# Editing a nanobody against an ABM domain-containing protein

A tyrosine on a helix is the most distinctive residue of the site studied here, on an ABM domain-containing protein from Roseobacteraceae. The site also takes in polar and nonpolar helical residues, hydrophobic strand residues and a loop bearing a glutamate.

Target sequence: MKDIVAKTEPITIVVQFQTKPGQQDHAKEVVNRILRDVLAEEGNVNVQMFQDPDDPTKFLFIETFVSKAAETAHTQTPHMQRFYQEIAEPLDGESTLAYWRPYGLFEGAGARTVDFDLPN

Starting nanobody (VHH) sequence: QVQLAESGGGLVQPGGSLRLSCSASGGLNSFNRVGWYRQAPGKQRELVASISNSNPSKTNYADSVKGRFTISRDNVEKRVYLEMNNLKPEDTAVYYCNARLLDGEYWGQGTQVTVSS

Predicted structure:
Amino acid sequence: MKDIVAKTEPITIVVQFQTKPGQQDHAKEVVNRILRDVLAEEGNVNVQMFQDPDDPTKFLFIETFVSKAAETAHTQTPHMQRFYQEIAEPLDGESTLAYWRPYGLFEGAGARTVDFDLPN
Amino acid sequence: QVQLAESGGGLVQPGGSLRLSCSASGGLNSFNRVGWYRQAPGKQRELVASISNSNPSKTNYADSVKGRFTISRDNVEKRVYLEMNNLKPEDTAVYYCNARLLDGEYWGQGTQVTVSS
């Protein structure tokens, strides 16, 4: 696994979806149940999660993997299989999925941070 | 584990019709898009048609099948169908059901469609 991942280029996926009205907290709970397992995947680089500031039903996830093979393996994990079954209920309409080649990932040198707690 | 199953393939004469059916072991309702792809020998797999589960009027077709093929969803039977009319020899291929949810993608084993006189 490690040797295969080291020989391929990183990939970023950009996922947008919307929930049914009033189902945004349900969708967050479904996501929260798998976040630790996703972050623990050998091929995961990071996960960024966003919610529209004006419409709480709209979400954007940006996820980077060490390779396309790692992203494919991610979709095949037991935790993602359960996630796909559970997330279908709160979803409304089609999601979008785009693939990007990560060009850079950098942290600012400023004195401030924005911290988020991992869910239980 | 999600498993997709296709049915309805076979041998037909040019100008004939077939209806393909796709189902999933847990139902297709958990997927936001379901579609049909085909692969002829020595060719790349290509999209034939797809349909949104949340909005069945949102369909997409390959140019080569527009007006001849119709994709539809039956929420009662929890199946997705591909109605193929006016079949041509160039439609000969293995047809695969595909289902998508977010970044998840699943494929069936395929069903053979052969159009020959």
């Amino acid at each position: 696994m490690k040797d295969i991942v080291a020989k391929t280029e990183p990939i970023t996926i950009v996922v947008q979806f919307q929930t049914k009205p009033g189902q945004q907290d349900h969708a967050k709970e479904v996501v929260n149940r798998i976040l630790r397992d996703v972050l623990a995947e050998e091929g995961n680089v990071n996960v960024q999660m966003f919610q529209d500031p004006d419409d709480p039903t709209k979400f954007l996830f940006i996820e980077t993997f060490v390779s396309k093979a790692a992203e494919t393996a991610h979709t095949q994990t037991p935790h993602m299989q359960r996630f796909y079954q559970e997330i279908a209920e709160p979803l409304d309409g089609e999601s979008t999925l785009a693939y990007w080649r990560p060009y850079g990932l950098f942290e600012g040198a400023g004195a401030r941070t924005v911290d988020f707690d991992l869910p239980n | 584990q999600v498993q997709l199953a296709e049915s309805g393939g076979g041998l037909v004469q040019p100008g004939g019709s077939l209806r393909l059916s796709c189902s999933a072991s847990g139902g297709l309702n958990s997927f936001n898009r379901v579609g049909w792809y085909r692969q002829a020998p020595g060719k790349q797999r290509e999209l034939v048609a797809s349909i949104s589960n949340s909005n069945p009027s949102k369909t997409n077709y390959a140019d080569s099948v527009k007006g001849r093929f119709t994709i539809s969803r039956d929420n009662v039977e929890k199946r997705v169908y591909l109605e193929m009319n006016n079949l041509k020899p160039e439609d000969t291929a293995v047809y695969y059901c595909n289902a998508r949810l977010l970044d998840g993608e699943y494929w069936g084993q395929g069903t053979q469609v052969t159009v020959s006189s």

All structures and binding effects described here came from computation, and none was measured. Residues are numbered sequentially along each chain, without an antibody numbering scheme. Each candidate was made from, and compared with, the best design up to that point, called the template.

## Candidate 1: L101I

L101I replaced Leu101 in the binder's CDR3. Its contacts were unknown, because the starting design could not be placed reliably on the target. The predicted effect on binding was positive, and the edit was kept. Ile101 lay against target Tyr84, Ile87 and Leu91, suggesting that a side chain branched near the backbone suited this hydrophobic patch.

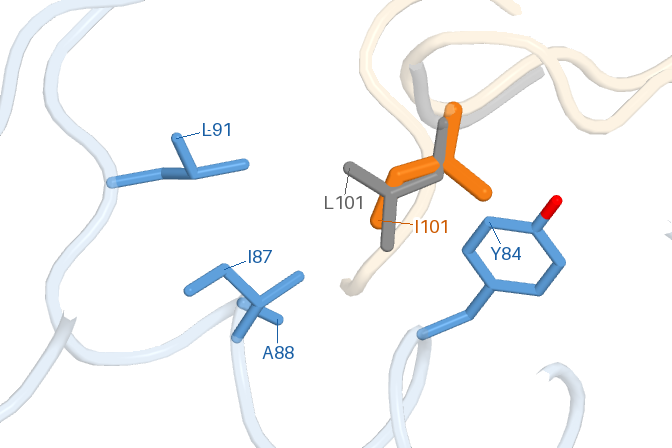
L101I beside target Tyr84, Ile87, Ala88 and Leu91, with the old side chain in gray, the new one in orange and target residues in blue. The close-ups each come from a single predicted structure, whose polar contacts are dashed; only those that persist from model to model count as bonds in the text.

## Candidate 2: S30M

S30M changed a CDR1 serine that only grazed target Ala88. With this edit, the binder was predicted to bind more tightly, and the candidate became the template. Met30 rested on target Tyr84 and Gln85. Its longer, flexible, nonpolar side chain probably covered helix surface that serine could not reach.

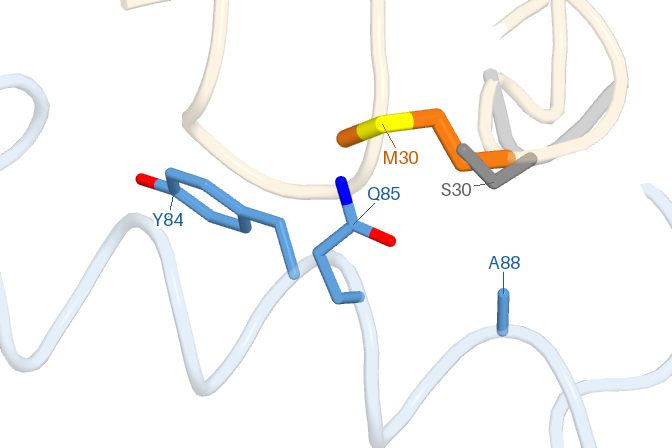
S30M with target Tyr84, Gln85 and Ala88.

## Candidate 3: D103F

D103F replaced a CDR3 aspartate that touched target Ile13 and Leu97 and hydrogen-bonded to His74 and Tyr84, close to the like charges of Glu63 and Glu71. The candidate was predicted to be a far poorer binder than the template and was discarded. No reliable binding pose remained. Lost hydrogen bonds and added bulk presumably outweighed any relief from charge repulsion.

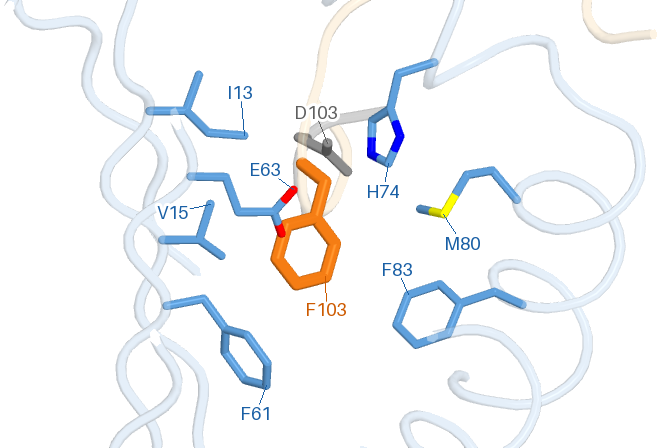
D103F among target residues including Ile13, Glu63, His74 and Phe83.

## Candidate 4: I101L

I101L restored leucine where binder Ile101 contacted target Tyr84, Ile87, Ala88 and Leu91. The computed effect was negative, so isoleucine stayed. Leu101 reached only Tyr84, while binder Met30 lost its contact with Tyr84 and binder Leu102 lost Ile87. Since the two side chains are isomers, shape probably mattered more than hydrophobicity alone.

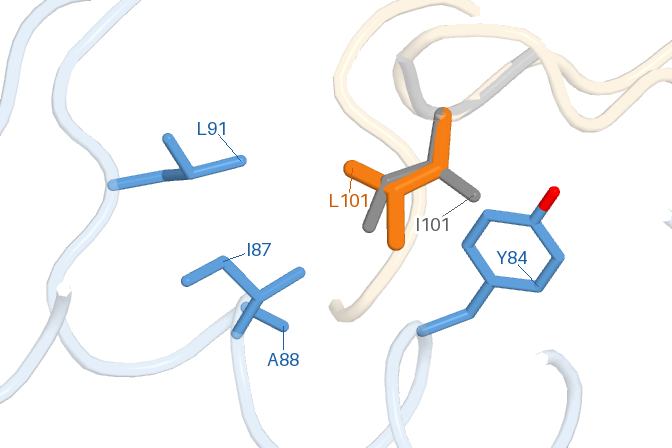
I101L with target Tyr84, Ile87, Ala88 and Leu91.

## Candidate 5: G26A, N32Y and Y106F

G26A and N32Y in CDR1 came together with Y106F in CDR3. Gly26 had no consistent target contact, Asn32 touched target Glu94 and hydrogen-bonded to Ser95, and Tyr106 hydrogen-bonded to target Gln81. The edited binder was expected to bind more tightly, and all three edits were carried forward.

Ala26 met target Gln85, Tyr32 lay over target Gly93 and Glu94, and Phe106 leaned on target Tyr84. The binder's N-terminus also engaged target Gln81, through packing by Gln1 and a backbone hydrogen bond from Val2. Broader packing may have repaid the lost side-chain hydrogen bonds, although this candidate could not apportion the gain among its edits.

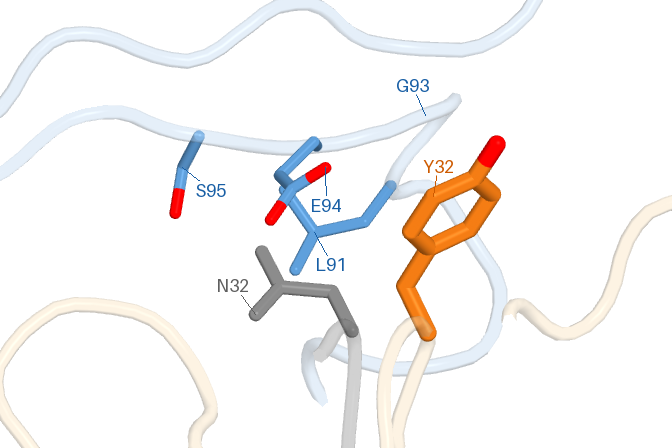
N32Y with target Leu91, Gly93, Glu94 and Ser95.

## Candidate 6: F106N

F106N removed the CDR3 ring that leaned on target Tyr84. The prediction was a far poorer binder, and the template was unchanged. Asn106 made no lasting contact with the target. A short polar amide probably could not supply the nonpolar surface of the ring.

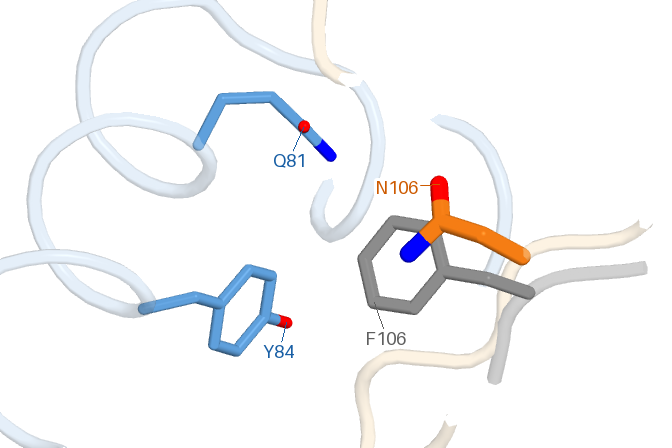
F106N with target Gln81 and Tyr84.

## Candidate 7: G104A

G104A added a methyl group to a CDR3 glycine that only brushed target Tyr84. The modelled effect on binding was positive, and the edit entered the template. Ala104 packed against Tyr84, although binder Phe106 gave up its close contact with that residue. The methyl may have filled a small gap or made the loop less flexible.

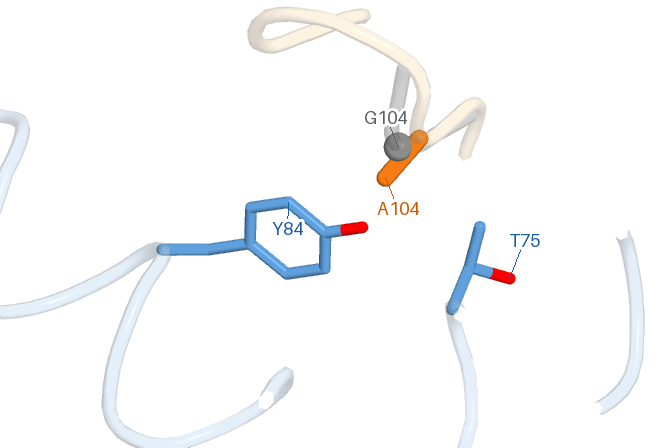
G104A with target Thr75 and Tyr84.

## Candidate 8: L102Q, D103S and A104V

L102Q, D103S and A104V altered consecutive CDR3 residues. Leu102 sat among target Val15, Phe17, Phe83, Ile87 and Leu91. Asp103 touched target Ile13 and Leu97 and hydrogen-bonded to His74 and Tyr84, while Ala104 rested on that tyrosine. The binder was predicted to bind far more loosely, and the edits were dropped.

The candidate could not be positioned with confidence. A polar amide in a hydrophobic cluster, a missing carboxylate and crowding by valine were all plausible causes, which could not be separated.

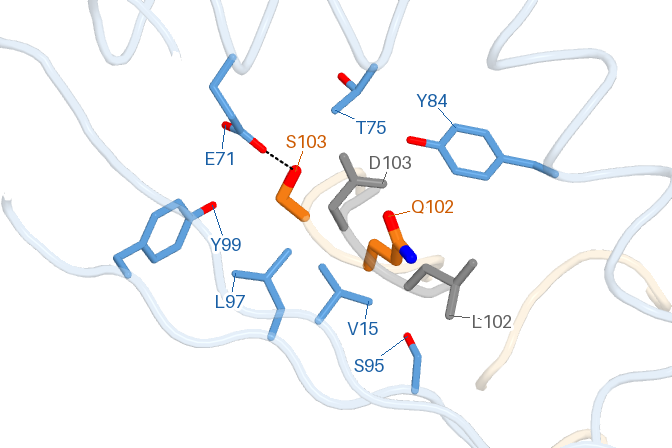
L102Q and D103S with target residues including Val15, Glu71, Tyr84 and Leu97.

## Candidate 9: Y32N

Y32N returned asparagine to the CDR1 position where tyrosine covered target Gly93 and Glu94. This was expected to be a far poorer binder, so Tyr32 was retained.

Asn32 still touched both residues and added hydrogen bonds to the Gly93 backbone and to Ser95, and the backbone of binder Leu102 also bonded to Ser95. However, binder Gln1 and Val2 lost their contacts with target Gln81, and Val2 also left Gln85. The tyrosine may have supported an orientation that engaged the target's loop and helix together, a benefit that extra local hydrogen bonds did not replace.

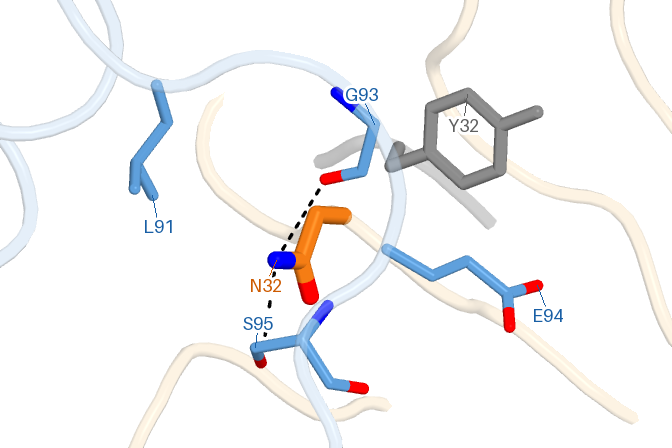
Y32N with target Leu91, Gly93, Glu94 and Ser95.

## Candidate 10: R100G

R100G removed a CDR3 side chain that had no persistent target contact. The predicted effect was strongly negative, and arginine stayed. Gly100 likewise did not engage the target, and binder Gln1 lost its contact with target Gln81. The contacts did not explain so large a change, though glycine may have loosened the CDR3 conformation.

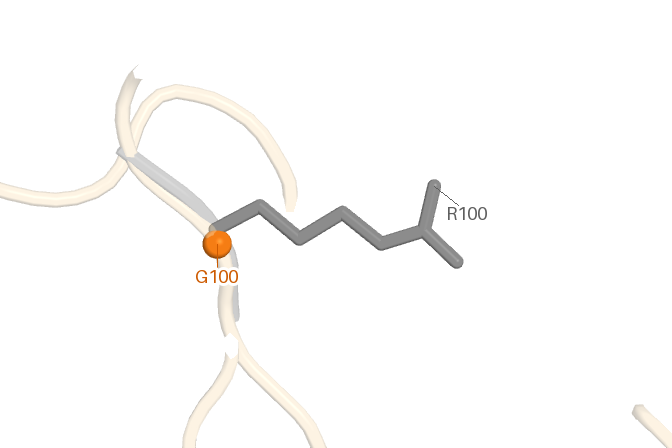
R100G, with no target residue near enough to be drawn.

## Candidate 11: D103Y

D103Y replaced the binder aspartate that lay against target Ile13 and Leu97, near Glu71, and hydrogen-bonded to His74 and Tyr84. The binder was computed to bind far more loosely, and the edit was rejected. As with phenylalanine, no dependable pose emerged. A hydroxyl group apparently did not help a large ring substitute for a compact carboxylate.

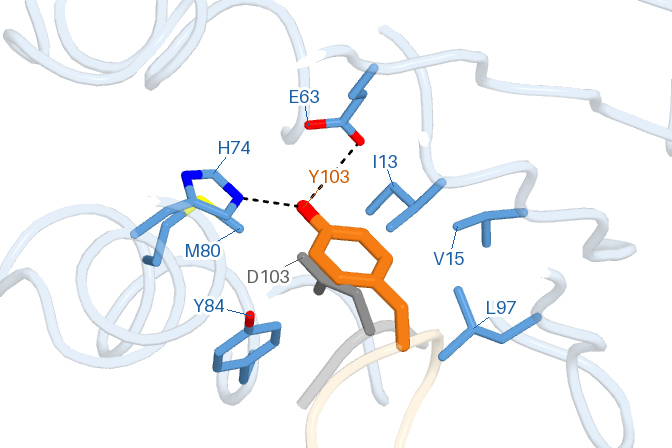
D103Y among target residues including Ile13, His74, Tyr84 and Leu97.

## Candidate 12: I101F, L102K and F106L

I101F, L102K and F106L all fell in CDR3. Ile101 contacted target Tyr84, Ala88 and Leu91, Leu102 occupied the cluster around target Val15, Phe17 and Phe83, and Phe106 skimmed target Gln81 and Tyr84. The candidate was predicted to be a far poorer binder and was set aside.

It had no reliable placement on the target. Burying a lysine charge among nonpolar residues would be costly, and Phe101 may have crowded the helix, but no single edit could be blamed.

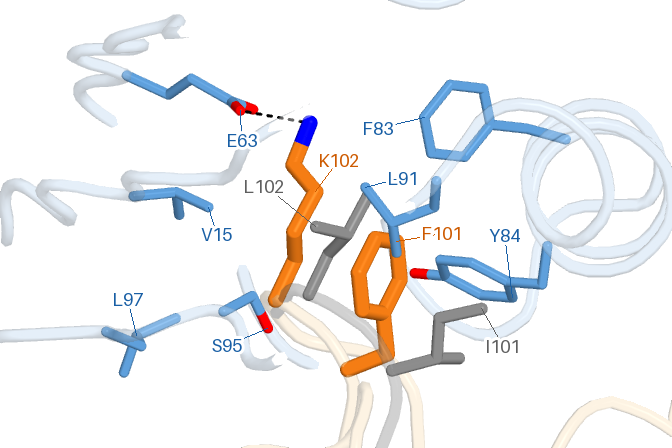
L102K and I101F with target residues including Val15, Phe83, Tyr84 and Leu91.

## Candidate 13: L28I

L28I changed a CDR1 leucine that had no stable contact with the target. The computed effect on binding was positive, and the edit was kept. Ile28 had no stable contact either, so the contacts left the gain unexplained. An indirect influence on the shape of CDR1 was possible.

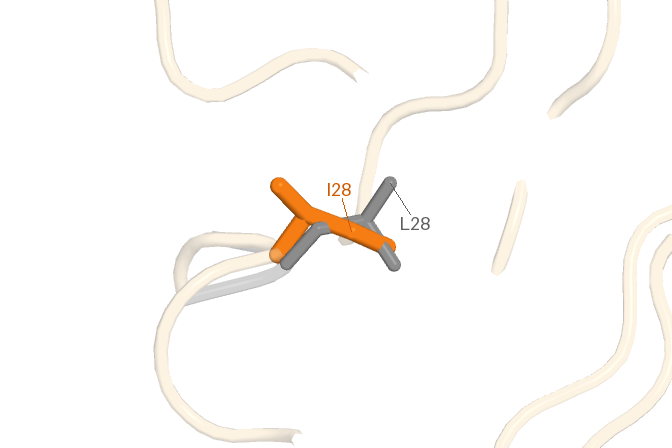
L28I, with no target residue close enough to appear.

## Candidate 14: A26G, Y32S and F106Y

A26G, Y32S and F106Y were made together. In the template, Ala26 touched target Gln85, Tyr32 covered target Gly93 and Glu94, and Phe106 lightly brushed target Gln81 and Tyr84. The edited binder was expected to bind more loosely, and none of the edits was kept.

Gly26 and Ser32 made only glancing contact with the same partners. Tyr106 hydrogen-bonded to Gln81, but binder Val2 lost its backbone bond to that residue and its contact with Gln85. Reduced packing probably outweighed the new bond, though each edit's share was unresolved.

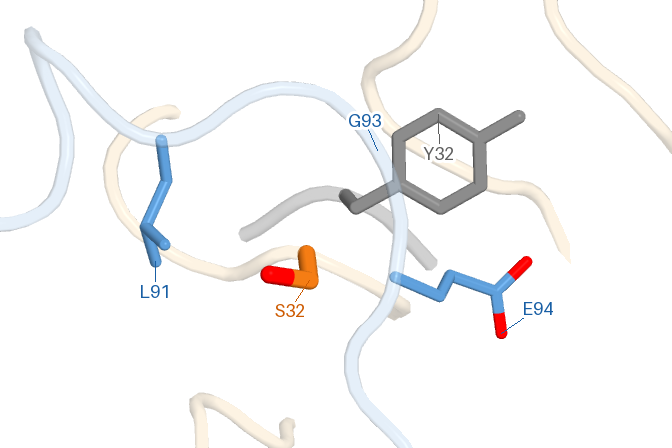
Y32S with target Leu91, Gly93 and Glu94.

## Candidate 15: F106R

F106R put a long, charged side chain where binder Phe106 skimmed target Gln81 and Tyr84. The modelled result was a far poorer binder, so phenylalanine remained. Arg106 hydrogen-bonded to the backbone of target Thr75, while binder Val2 and Ala26 both lost contact with target Gln85. Despite its light contact, the ring may have helped to seat neighbouring parts of the binder on the helix.

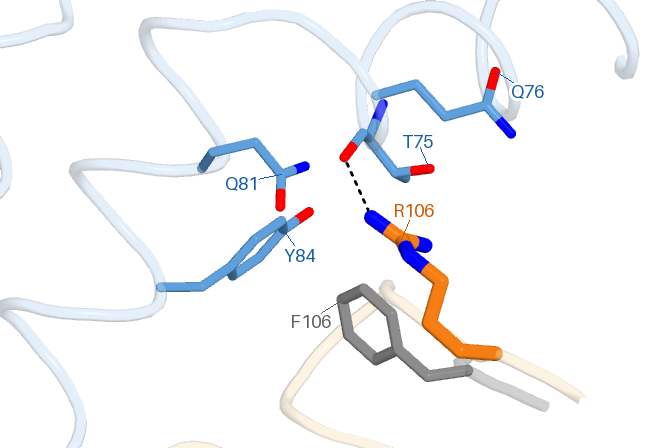
F106R with target Thr75, Gln76, Gln81 and Tyr84.

## Candidate 16: I101L

I101L was tried on the updated template, in which Ile101 contacted target Tyr84, Ala88 and Leu91. Its predicted effect was again negative, and it was not adopted. Leu101 kept only Tyr84, and binder Asp103 lost contact with target Leu97. The repeat supported the inference that isoleucine's branching fitted this patch better.

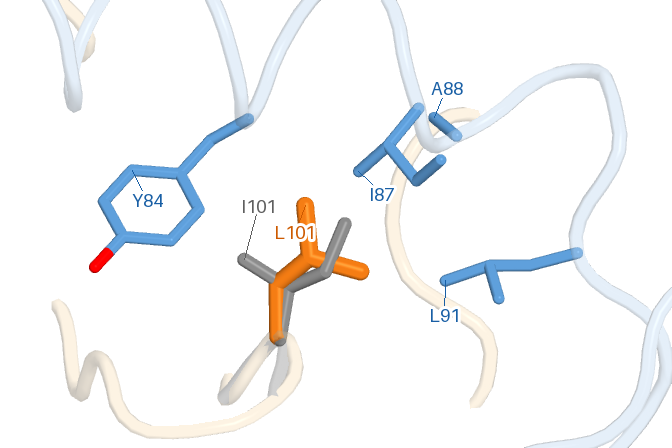
I101L beside target Tyr84, Ile87, Ala88 and Leu91.

## Candidate 17: A104L

A104L enlarged the CDR3 alanine that rested on target Tyr84. With leucine there, the binder was predicted to bind far more loosely, and alanine was retained. No trustworthy pose was found. Given that alanine had improved on glycine, the space beside Tyr84 seemed to admit a methyl group but not a much larger one.

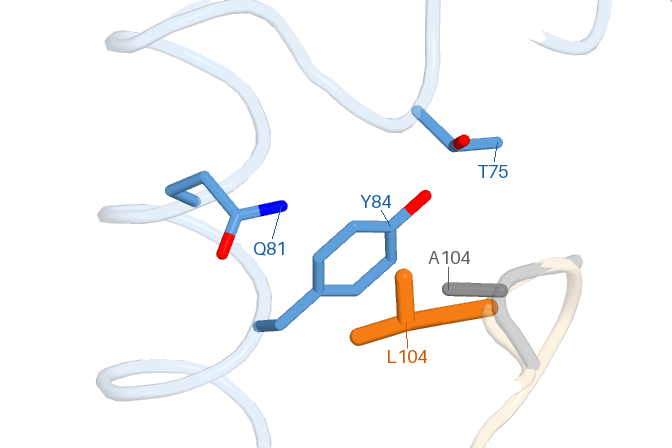
A104L with target Thr75, Gln81 and Tyr84.

## Candidate 18: Y32F, R100S and D103E

Y32F in CDR1 accompanied R100S and D103E in CDR3. Tyr32 covered target Gly93 and Glu94, and Arg100 had no regular target partner. Asp103 touched target Ile13 and Leu97 and hydrogen-bonded to Tyr84, near Glu71. The candidate was expected to be a far poorer binder and was discarded.

Phe32 preserved the loop contacts, and Ser100 stayed unengaged. Glu103 touched target Ile13, Tyr84 and Leu97 and hydrogen-bonded to His74 and Tyr84, now near the like charge of Glu63. These contacts did not account for the loss. Removal of Arg100, as in R100G, or strain from the longer acid may have contributed.

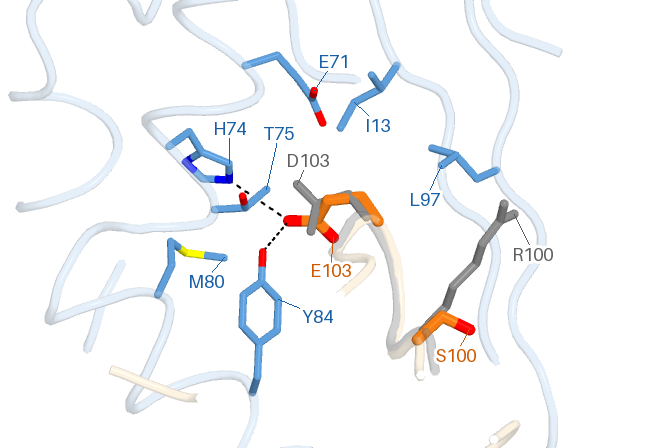
D103E and R100S with target residues including Ile13, His74, Tyr84 and Leu97.

## Candidate 19: E105Y

E105Y replaced a CDR3 glutamate that made no sustained target contact. The predicted effect on binding was about neutral, and the template stood. Tyr105 lay on target Leu97, and binder Arg100 now touched Leu97 and formed hydrogen bonds with target Ser95, including its backbone. Binder Asp103 lost Leu97, so the gains and the loss may have roughly cancelled.

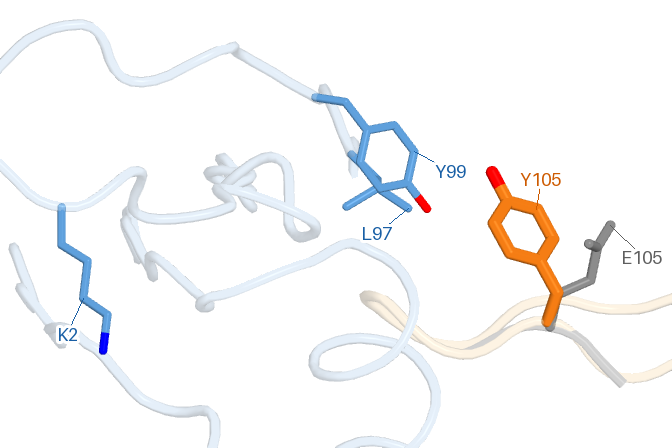
E105Y with target Lys2, Leu97 and Tyr99.

## The final design: G26A, L28I, S30M, N32Y, L101I, G104A and Y106F

The best design overall was candidate 13, which carried these seven edits. It was predicted to bind far better than the starting nanobody, and its interface was modelled with confidence.

Final sequence: QVQLAESGGGLVQPGGSLRLSCSASAGINMFYRVGWYRQAPGKQRELVASISNSNPSKTNYADSVKGRFTISRDNVEKRVYLEMNNLKPEDTAVYYCNARILDAEFWGQGTQVTVSS

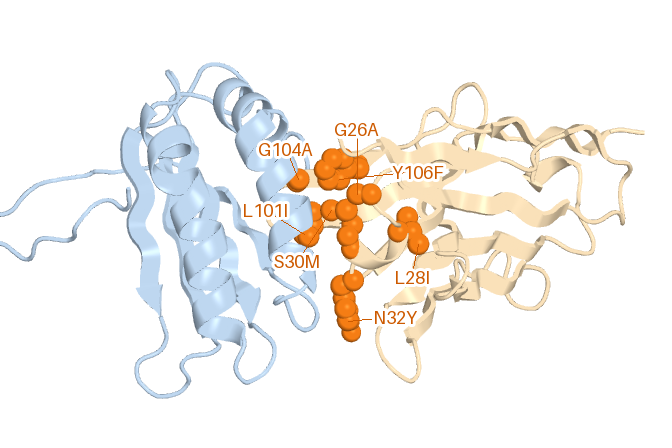
The whole final complex, with the target in pale blue, the binder in pale orange and side chains that differ from the start as orange spheres.

## What the target wants from a binder

The predictions favored a closely fitted CDR3 around target Tyr84 and the adjoining hydrophobic surface. At binder position 101 they preferred isoleucine to leucine, and at 104 alanine to both glycine and leucine. Leu102 sat among target Val15, Phe17, Phe83 and Leu91, which suggested a need for a nonpolar side chain, although it was only ever changed alongside other residues. At 103 they favored aspartate, hydrogen-bonded to Tyr84, despite the nearby target Glu71.

Around this core, the predictions favored binder Met30 against the helix and Tyr32 over the target loop at Gly93 and Glu94, where binder Arg33 formed a salt bridge with the glutamate. Binder Gln1, Val2 and Ala26 extended the interface along target Gln81 and Gln85, though their separate contributions were untested. Binder Ile28, Arg100 and Phe106 were favored even with little direct contact in the final complex.

The predictions argued against aromatic rings at 103, bulk at 104, glycine at 100, asparagine at 32, asparagine or arginine at 106 and, less certainly, polar or charged residues at 102. New hydrogen bonds did not improve predicted binding when they came at the expense of contacts along the target helix.